A tryptophan, lying beside a short proline-containing helix, marked the site on this target, a bacterial cyclophilin TM1367-like domain-containing protein. The binder was a nanobody, numbered here sequentially along its chain. All structures and binding effects described below were computed, and none was measured.

Target sequence: MSVREIQIKIKNIIVDAQLNETKTAEAIWQKLPIKSTVKTWGEEIYFSIPVKEELENPVEVVKLGDLGYWPPGEAFCIFFGKTPVSTNSEIKPASAVTIVGKIKGPLDLFKNIFDGEEIIIDKK

Starting nanobody: QVQLQESGGGLVQAGSSLRLACAATGSTSGISVMGWYRQAPGKQRGMVAIILSDGSTRYADSVKGRFTISRDNAKNTVYLQMNSLKPEDTATYYCHALVLREGGDDGGRHQYWGQGTQVTVSS

Modelled complex:
């Protein structure tokens, strides 16, 4: 089984992550490297990617460090804390997402990222 | 496009009540979340209360039990009833709406803000 290790580069931050075995994660892998411009939404970073996929095993609750794909924005999502619609116990995306992977590093590094920052994701 | 118009702010004494209103006009059928944020001098803008399309609500811990958000769907208007006001509630209050829309050139999450209404609570 191949392991899909990626790096996420934004400002002076480089963070390791791993894509999972979903069809959506495969589609993302085939498009790397991806360069985009981030938007933030509470403790979520998201950005458009050149991947168009329907939801796959959709979830409405995510875990810290999850990577998601959000079809309405064709967006790659990084969940590093609570979003504006989260409850005290659950991190909730804007609407259902496909989980495509997980961050393999410290999440606090994302807390200083603001709208408009350039982001690059690439194979490790 | 969504336009948001706030009303109801003002100067009041501690312990008083105020009711803020925010009317949404334009392409309002896609609004997923409406609510109120506030910003005091020297602080970041923070959530006060939101109401989701399914009617569920969420409040900042600092206002729970004192503030109530409600919605009049016929008027596309949300209200913030603010009771037992404290000097610490002094801030500019902003109405906010989130519209989720498919298609990618804006990230699919359109955020709209009102111009803000000042609430000043004196002791």
């Amino acid at each position: 089984m191949s392991v899909r290790e990626i790096q996420i580069k934004i400002k002076n931050i480089i963070v390791d992550a791993q894509l999972n075995e979903t069809k959506t994660a495969e589609a993302i892998w085939q498009k790397l490297p991806i360069k985009s411009t981030v938007k933030t939404w509470g403790e979520e970073i998201y950005f458009s990617i050149p991947v168009k996929e329907e939801l796959e095993n959709p979830v409405e609750v995510v875990k810290l460090g999850d990577l998601g794909y959000w079809p309405p924005g064709e967006a790659f999502c990084i969940f590093f804390g609570k979003t504006p619609v989260s409850t005290n116990s659950e991190i909730k995306p804007a609407s259902a997402v496909t989980i495509v992977g997980k961050i393999k590093g410290p999440l606090d590094l994302f807390k200083n990222i603001f709208d408009g920052e350039e982001i690059i994701i690439d194979k490790k | 496009q969504v336009q948001l118009q706030e009303s109801g702010g003002g100067l009041v004494q501690a312990g008083s009540s105020l009711r803020l209103a925010c009317a949404a006009t334009g392409s309002t059928s896609g609004i997923s979340v409406m609510g109120w944020y506030r910003q005091a001098p020297g602080k970041q803008r923070g959530m006060v209360a939101i109401i989701l399309s399914d009617g569920s609500t969420r409040y900042a811990d600092s206002v729970k039990g004192r503030f109530t958000i409600s919605r009049d769907n016929a008027k596309n208007t949300v209200y913030l009833q603010m009771n037992s006001l404290k000097p610490e509630d002094t801030a500019t209050y902003y109405c906010h709406a989130l519209v989720l829309r498919e298609g990618g050139d804006d990230g699919g999450r359109h955020q709209y803000w009102g111009q803000g209404t000042q609430v000043t609570v004196s002791s």

That tryptophan was the target's Trp70. In the starting model, the binder's CDR3 lay across it and the nearby Trp41, Tyr46 and Pro72, while CDR2 met the target loop carrying Val85. Each candidate was built from and compared with the best design so far, called the reference.

The sequence containing R58Q, in CDR2, was predicted to bind about as tightly as the starting design. Arg58 had packed against the target's Ser86 and hydrogen-bonded to its backbone, but sat near the like-charged Lys82. Glutamine shed both the packing and the repulsion and bonded to the backbone of Val85 and Ser86. Gains and losses may have cancelled, and the reference stayed.

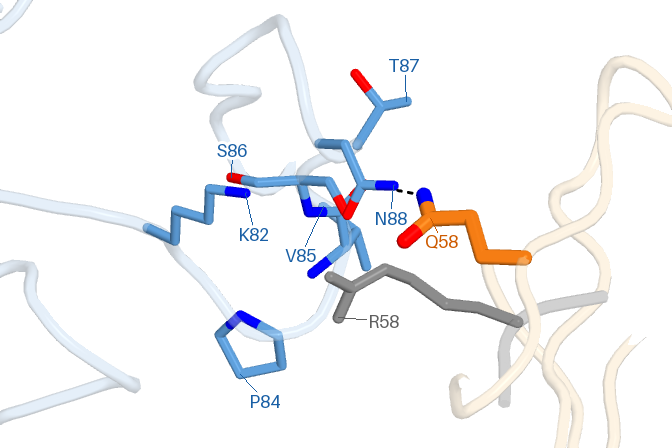
R58Q near the target's Lys82, Val85 and Ser86, with the old side chain gray, the new one orange and target residues blue. Here and below, any dashes link polar atoms that lie close in one sampled model; some don't hold up in repeat predictions, and the text doesn't count them.

The G108S variant, altered in CDR3, was expected to leave the binder less able to bind. Gly108 had only grazed the target's Trp70, Pro72 and Gly73, yet with serine no reliable complex emerged. Glycine fits tight spaces and adopts backbone angles that other residues resist, and either property may have mattered.

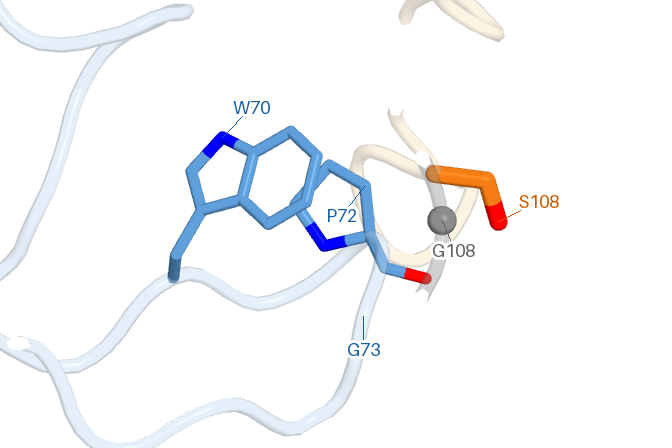
G108S laid onto the reference pose, beside the target's Trp70, Pro72 and Gly73.

With L100F installed in CDR3, the candidate was modelled as an inferior binder. Leu100 had rested against the target's Trp70 and Ala94. Phenylalanine is also hydrophobic, but its ring is larger and rigid. The binding position became uncertain, suggesting that shape counted here as well as hydrophobicity.

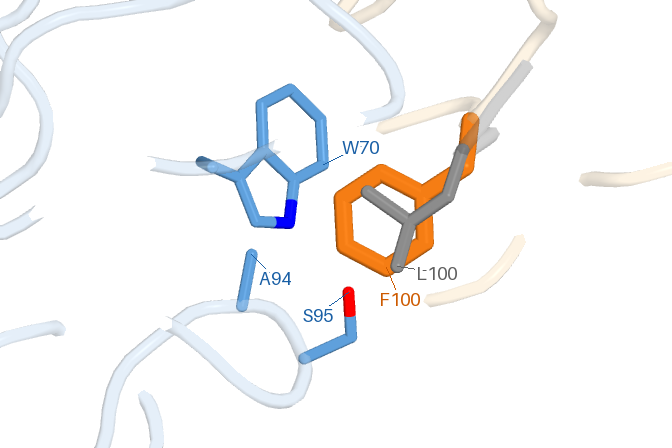
L100F with the target's Trp70, Ala94 and Ser95.

When G108Y was made, predicted recognition of the target deteriorated. An aromatic ring can stack on tryptophan or proline, but no dependable arrangement was found for tyrosine where glycine had brushed the target's Trp70 and Pro72. Since the much smaller serine had also lost ground, the ring's bulk was unlikely to be the whole explanation.

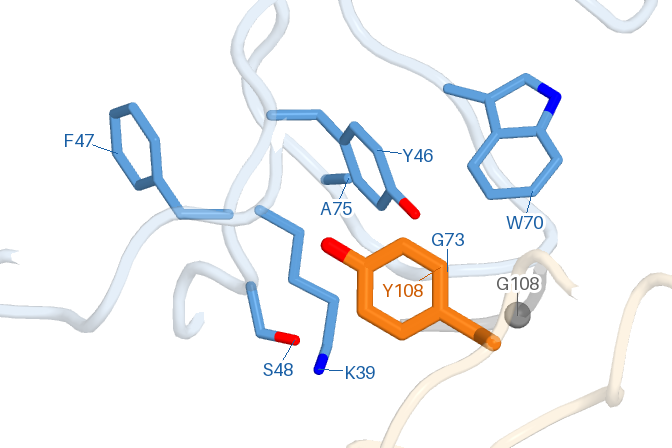
G108Y among target residues including Tyr46, Ser48, Trp70 and Gly73.

For L100S, the computed verdict was impairment. Serine is short and polar, so it probably could not cover the target's Trp70 and Ala94 as leucine had, and the model did not settle on a pose. Both enlarging and shrinking this side chain had now been unfavorable.

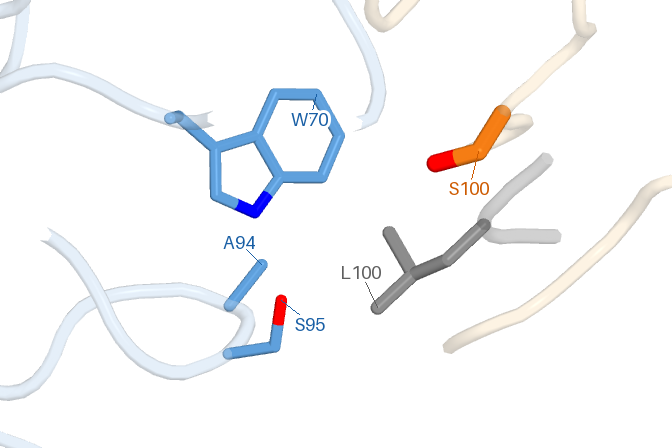
L100S facing the target's Trp70, Ala94 and Ser95.

The sequence containing G108I was predicted to bind more loosely. Isoleucine branches next to the backbone, demanding room and restricting the loop where glycine had passed the target's Trp70, Pro72 and Gly73. Its placement was doubtful, and the starting design remained the reference.

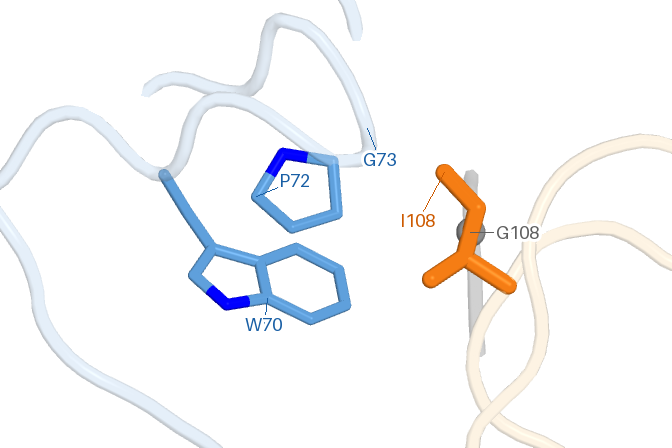
G108I next to the target's Trp70, Pro72 and Gly73.

The candidate combining R101L, G107R and H110Y, all in CDR3, was expected to be far better able to bind, and it became the reference. Gly107 had only skimmed the target. Arg107 formed a salt bridge with the target's Glu74, packed against Pro72 and hydrogen-bonded to its backbone, despite the nearby positive charge of Lys52. Position 101 touched Pro72 only lightly before and after, and neither histidine nor tyrosine at 110 held a lasting contact.

Elsewhere, the binder's Arg58 gained a hydrogen bond to the Val85 backbone and traded Lys82 for Lys92 as its like-charged neighbor. Its Glu102 gained a bond to Ser95, while its Gly103 lost a backbone bond to Pro72. Arg107 looked the likeliest contributor, but this candidate could not separate the three replacements.

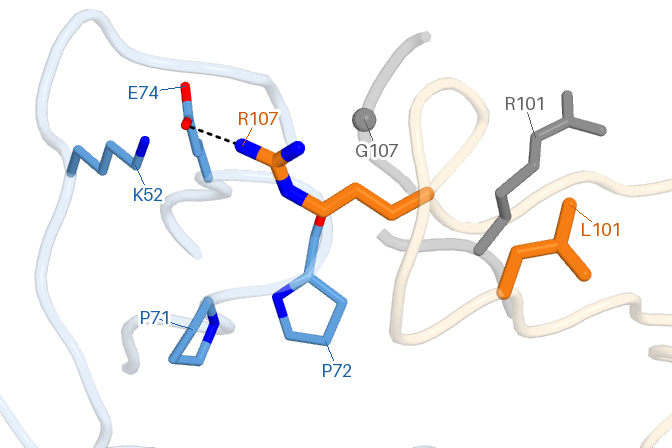
G107R and R101L, with the earlier binder laid onto the new pose, near the target's Lys52, Pro71, Pro72 and Glu74.

With I50V in CDR2 and L98G and G108S in CDR3, the candidate was modelled as a far inferior binder and had no trustworthy pose. Ile50 had packed against the target's Pro84 and Val85, and Leu98 against Trp41, so shortening both presumably removed hydrophobic contact. G108S had already been unfavorable alone, however, and the cost of the other two remained unknown.

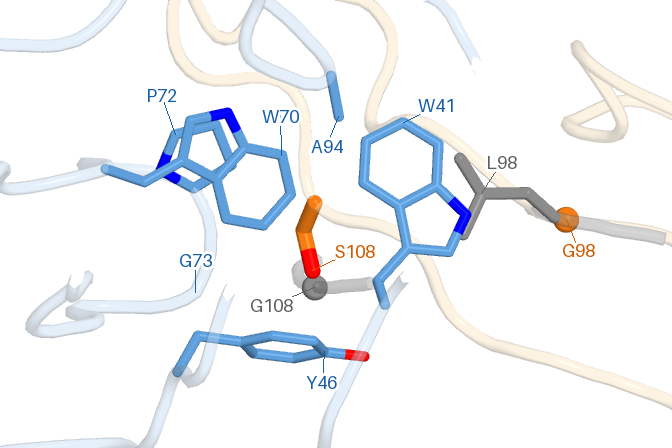
G108S and L98G laid onto the reference pose, near the target's Trp41, Tyr46, Trp70 and Pro72.

When D105E was made in CDR3, predicted recognition continued essentially unaltered. The replacement lengthened the side chain while keeping its charge, and neither residue engaged the target consistently. The bond from the binder's Glu102 to the target's Ser95 disappeared at no evident cost. The reference was kept.

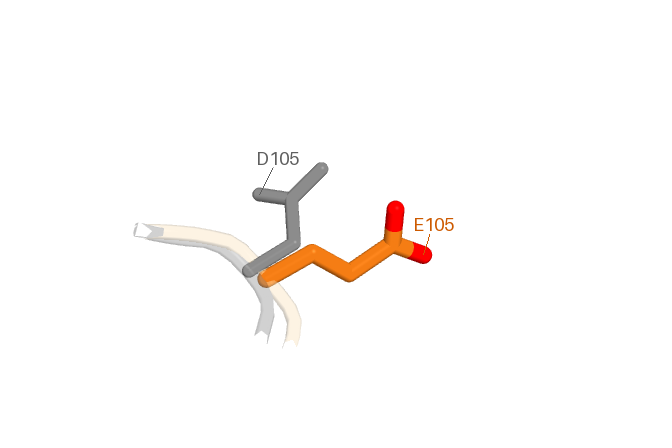
D105E, with no target residue close enough to draw.

For S56E, in CDR2, the computed verdict was improvement, and this candidate became the reference. Neither serine nor glutamate made a stable contact with the target, and the bond between the binder's Glu102 and the target's Ser95 was lost here too. The contacts did not explain the gain.

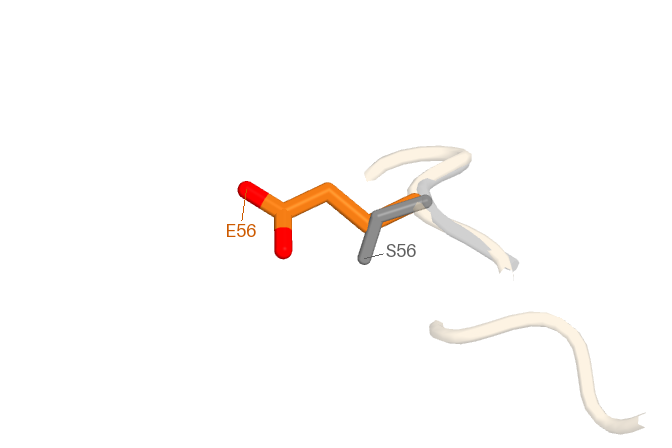
S56E, with no target residue within drawing range.

The sequence containing G103S, in CDR3, was predicted to bind more tightly and was carried forward as the reference. Gly103 no longer had a persistent partner on the target, and serine found none. Serine may have steadied the loop by narrowing its range of shapes, but the contacts offered no evidence for this.

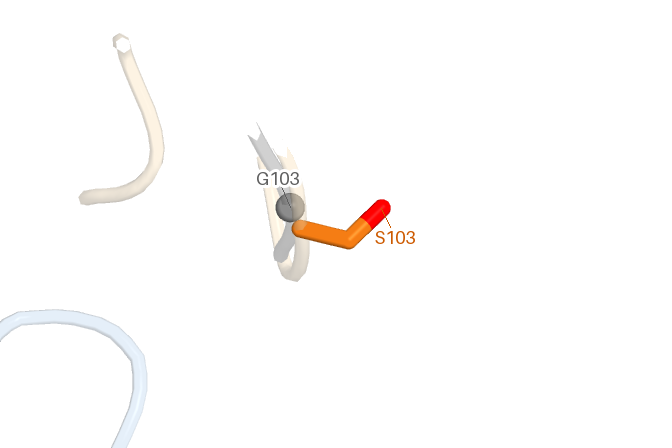
G103S, shown without target residues because none lay close enough.

The G108P variant was expected to leave the binder far less able to bind. Proline locks its backbone angle and lacks an amide hydrogen, making it nearly the opposite of glycine. The loop probably could not keep its course past the target's Trp70, Pro72 and Gly73, and no credible complex was obtained.

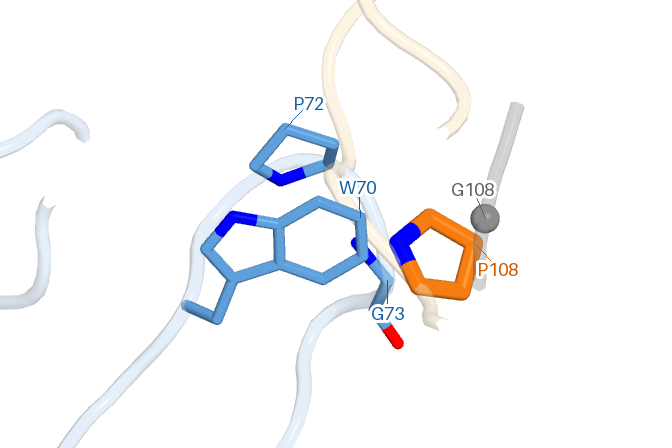
G108P laid onto the reference pose, by the target's Trp70, Pro72 and Gly73.

With R109M installed in CDR3, the candidate was modelled as a far inferior binder. Arg109 had lain against the target's Tyr46 and Trp70 while forming a salt bridge with Glu44. Methionine kept that packing and also reached Trp41, but had no charge to offer Glu44. The binder's Val33 and Arg58 also stopped packing against Val85. Extra hydrophobic contact apparently could not make up for the salt bridge and these more distant losses.

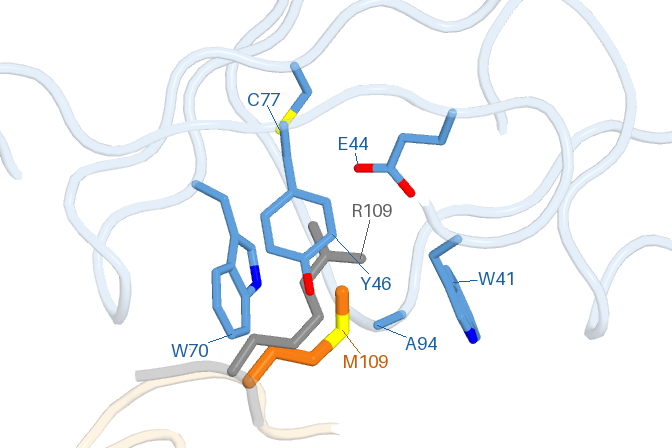
R109M among target residues including Trp41, Glu44, Tyr46 and Trp70.

When L98F, L100D and R109Y were made together in CDR3, predicted recognition deteriorated sharply and the pose became unreliable. Phenylalanine added bulk where leucine had met the target's Trp41, aspartate put a charge where leucine had covered Trp70 and Ala94, and tyrosine removed the positive partner of Glu44. Each was a plausible liability, but none could be singled out.

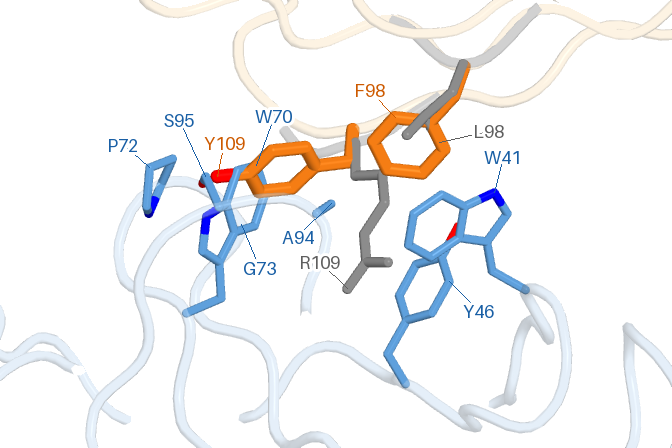
R109Y and L98F laid onto the reference pose, near the target's Trp41, Tyr46, Trp70 and Ala94.

For R107G, a return to the starting residue, the computed verdict was severe impairment. In the reference, Arg107 had paired with the target's Glu74, packed against Pro72 and hydrogen-bonded to the backbone of Pro71 and Pro72. Glycine had no side chain to do this, and the binder could not be placed with confidence. The reversion isolated Arg107 as important, though it did not show whether Leu101 or Tyr110 also helped.

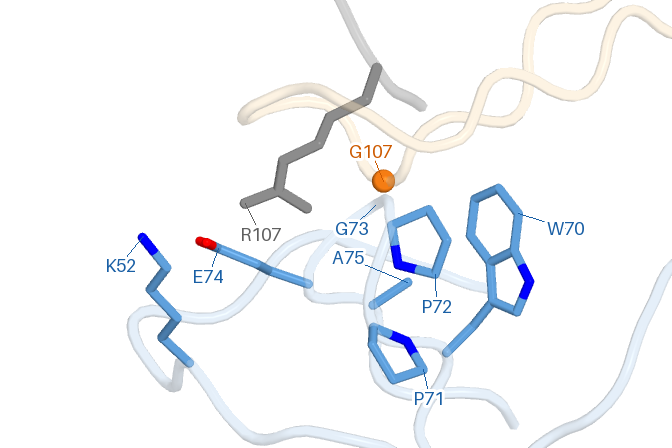
R107G laid onto the reference pose, near the target's Lys52, Pro71, Pro72 and Glu74.

The sequence containing L100Y was predicted to bind far more loosely, with no well-defined pose. Like phenylalanine, tyrosine put a flat ring where leucine had fitted against the target's Trp70 and Ala94. Together with the serine result, this suggested a need for a medium-sized aliphatic side chain.

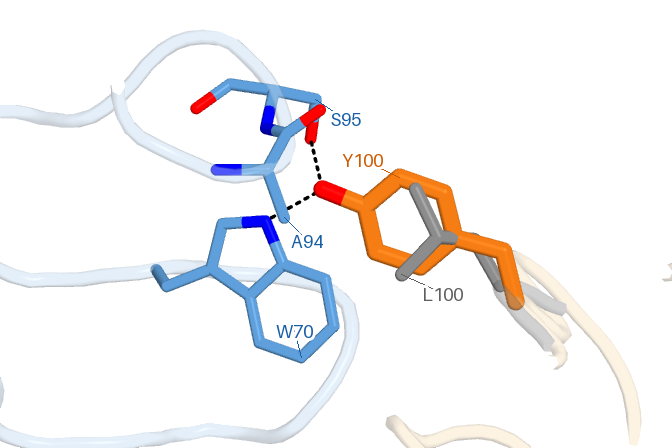
L100Y beside the target's Trp70, Ala94 and Ser95.

The G108F variant was expected to leave the binder far less able to bind. Glycine's light touch on the target's Trp70, Pro72 and Gly73 again gave way to an uncertain complex. Small, branched, cyclic and aromatic replacements had all fared worse, so the position seemed to need glycine's lack of a side chain, its backbone freedom, or both.

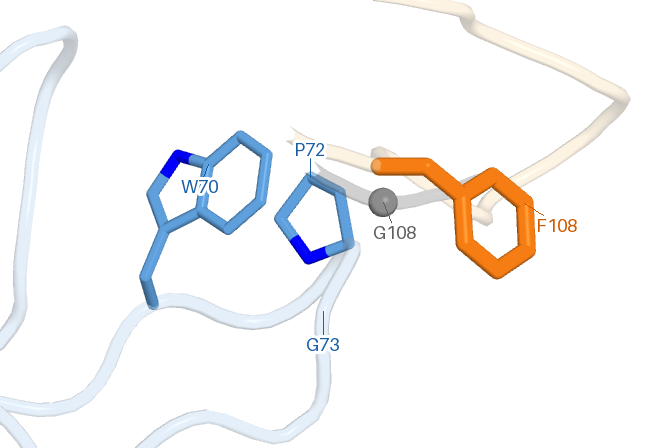
G108F laid onto the reference pose, alongside the target's Trp70, Pro72 and Gly73.

With S53K installed in CDR2, the candidate was modelled as a roughly equivalent binder. Serine had made no regular contact with the target, and lysine made none either, so the added charge presumably had little to act on. The reference did not change.

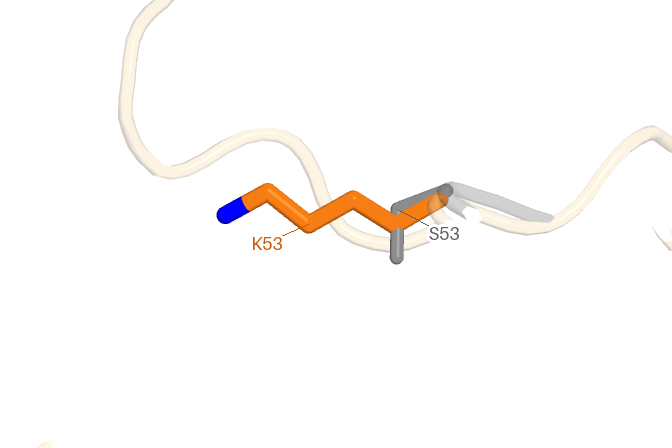
S53K, with no target residue near enough to show.

The best design overall was therefore the reference carrying S56E, R101L, G103S, G107R and H110Y. It was predicted to bind far better than the starting nanobody, and its interface was modelled with confidence.

Final nanobody: QVQLQESGGGLVQAGSSLRLACAATGSTSGISVMGWYRQAPGKQRGMVAIILSDGETRYADSVKGRFTISRDNAKNTVYLQMNSLKPEDTATYYCHALVLLESGDDRGRYQYWGQGTQVTVSS

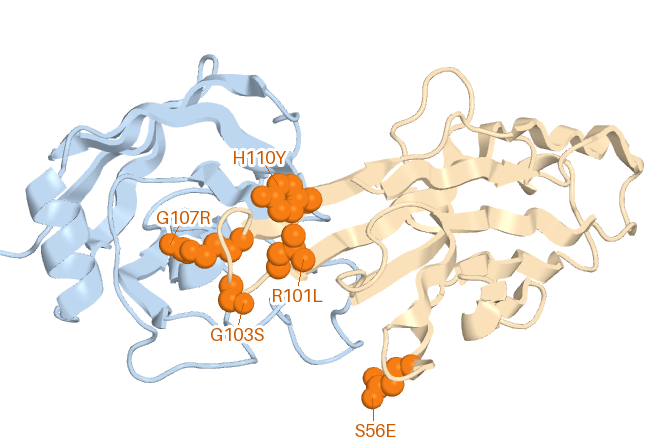
The whole final complex, with the target pale blue, the binder pale orange and side chains that differ from the start as orange spheres.

The predictions favored a CDR3 with arginines at 107 and 109, each combining a salt bridge with packing: Arg107 with the target's Glu74 and Pro72, and Arg109 with its Glu44, Tyr46 and Trp70. They favored glycine between them at 108, and leucine at 100 against Trp70 and Ala94.

Other binder contacts were never tested singly. Leu98 and Gln111 packed against the target's Trp41, with Gln111 also hydrogen-bonding to Tyr46 and the Thr40 backbone, and Glu102 rested on Pro72. The hydrophobic Val33, Ile50 and Leu52 gathered around the target's Val85. Beside them, position 58 accepted either arginine or glutamine as a hydrogen-bond donor to the target backbone.

Away from the contacts, the predictions preferred Glu56 and Ser103 for unclear reasons and tolerated the replacements tried at 53 and 105. They argued against adding a side chain at 108, putting an aromatic or small polar residue at 100, or giving up either arginine that paired with the target's glutamates.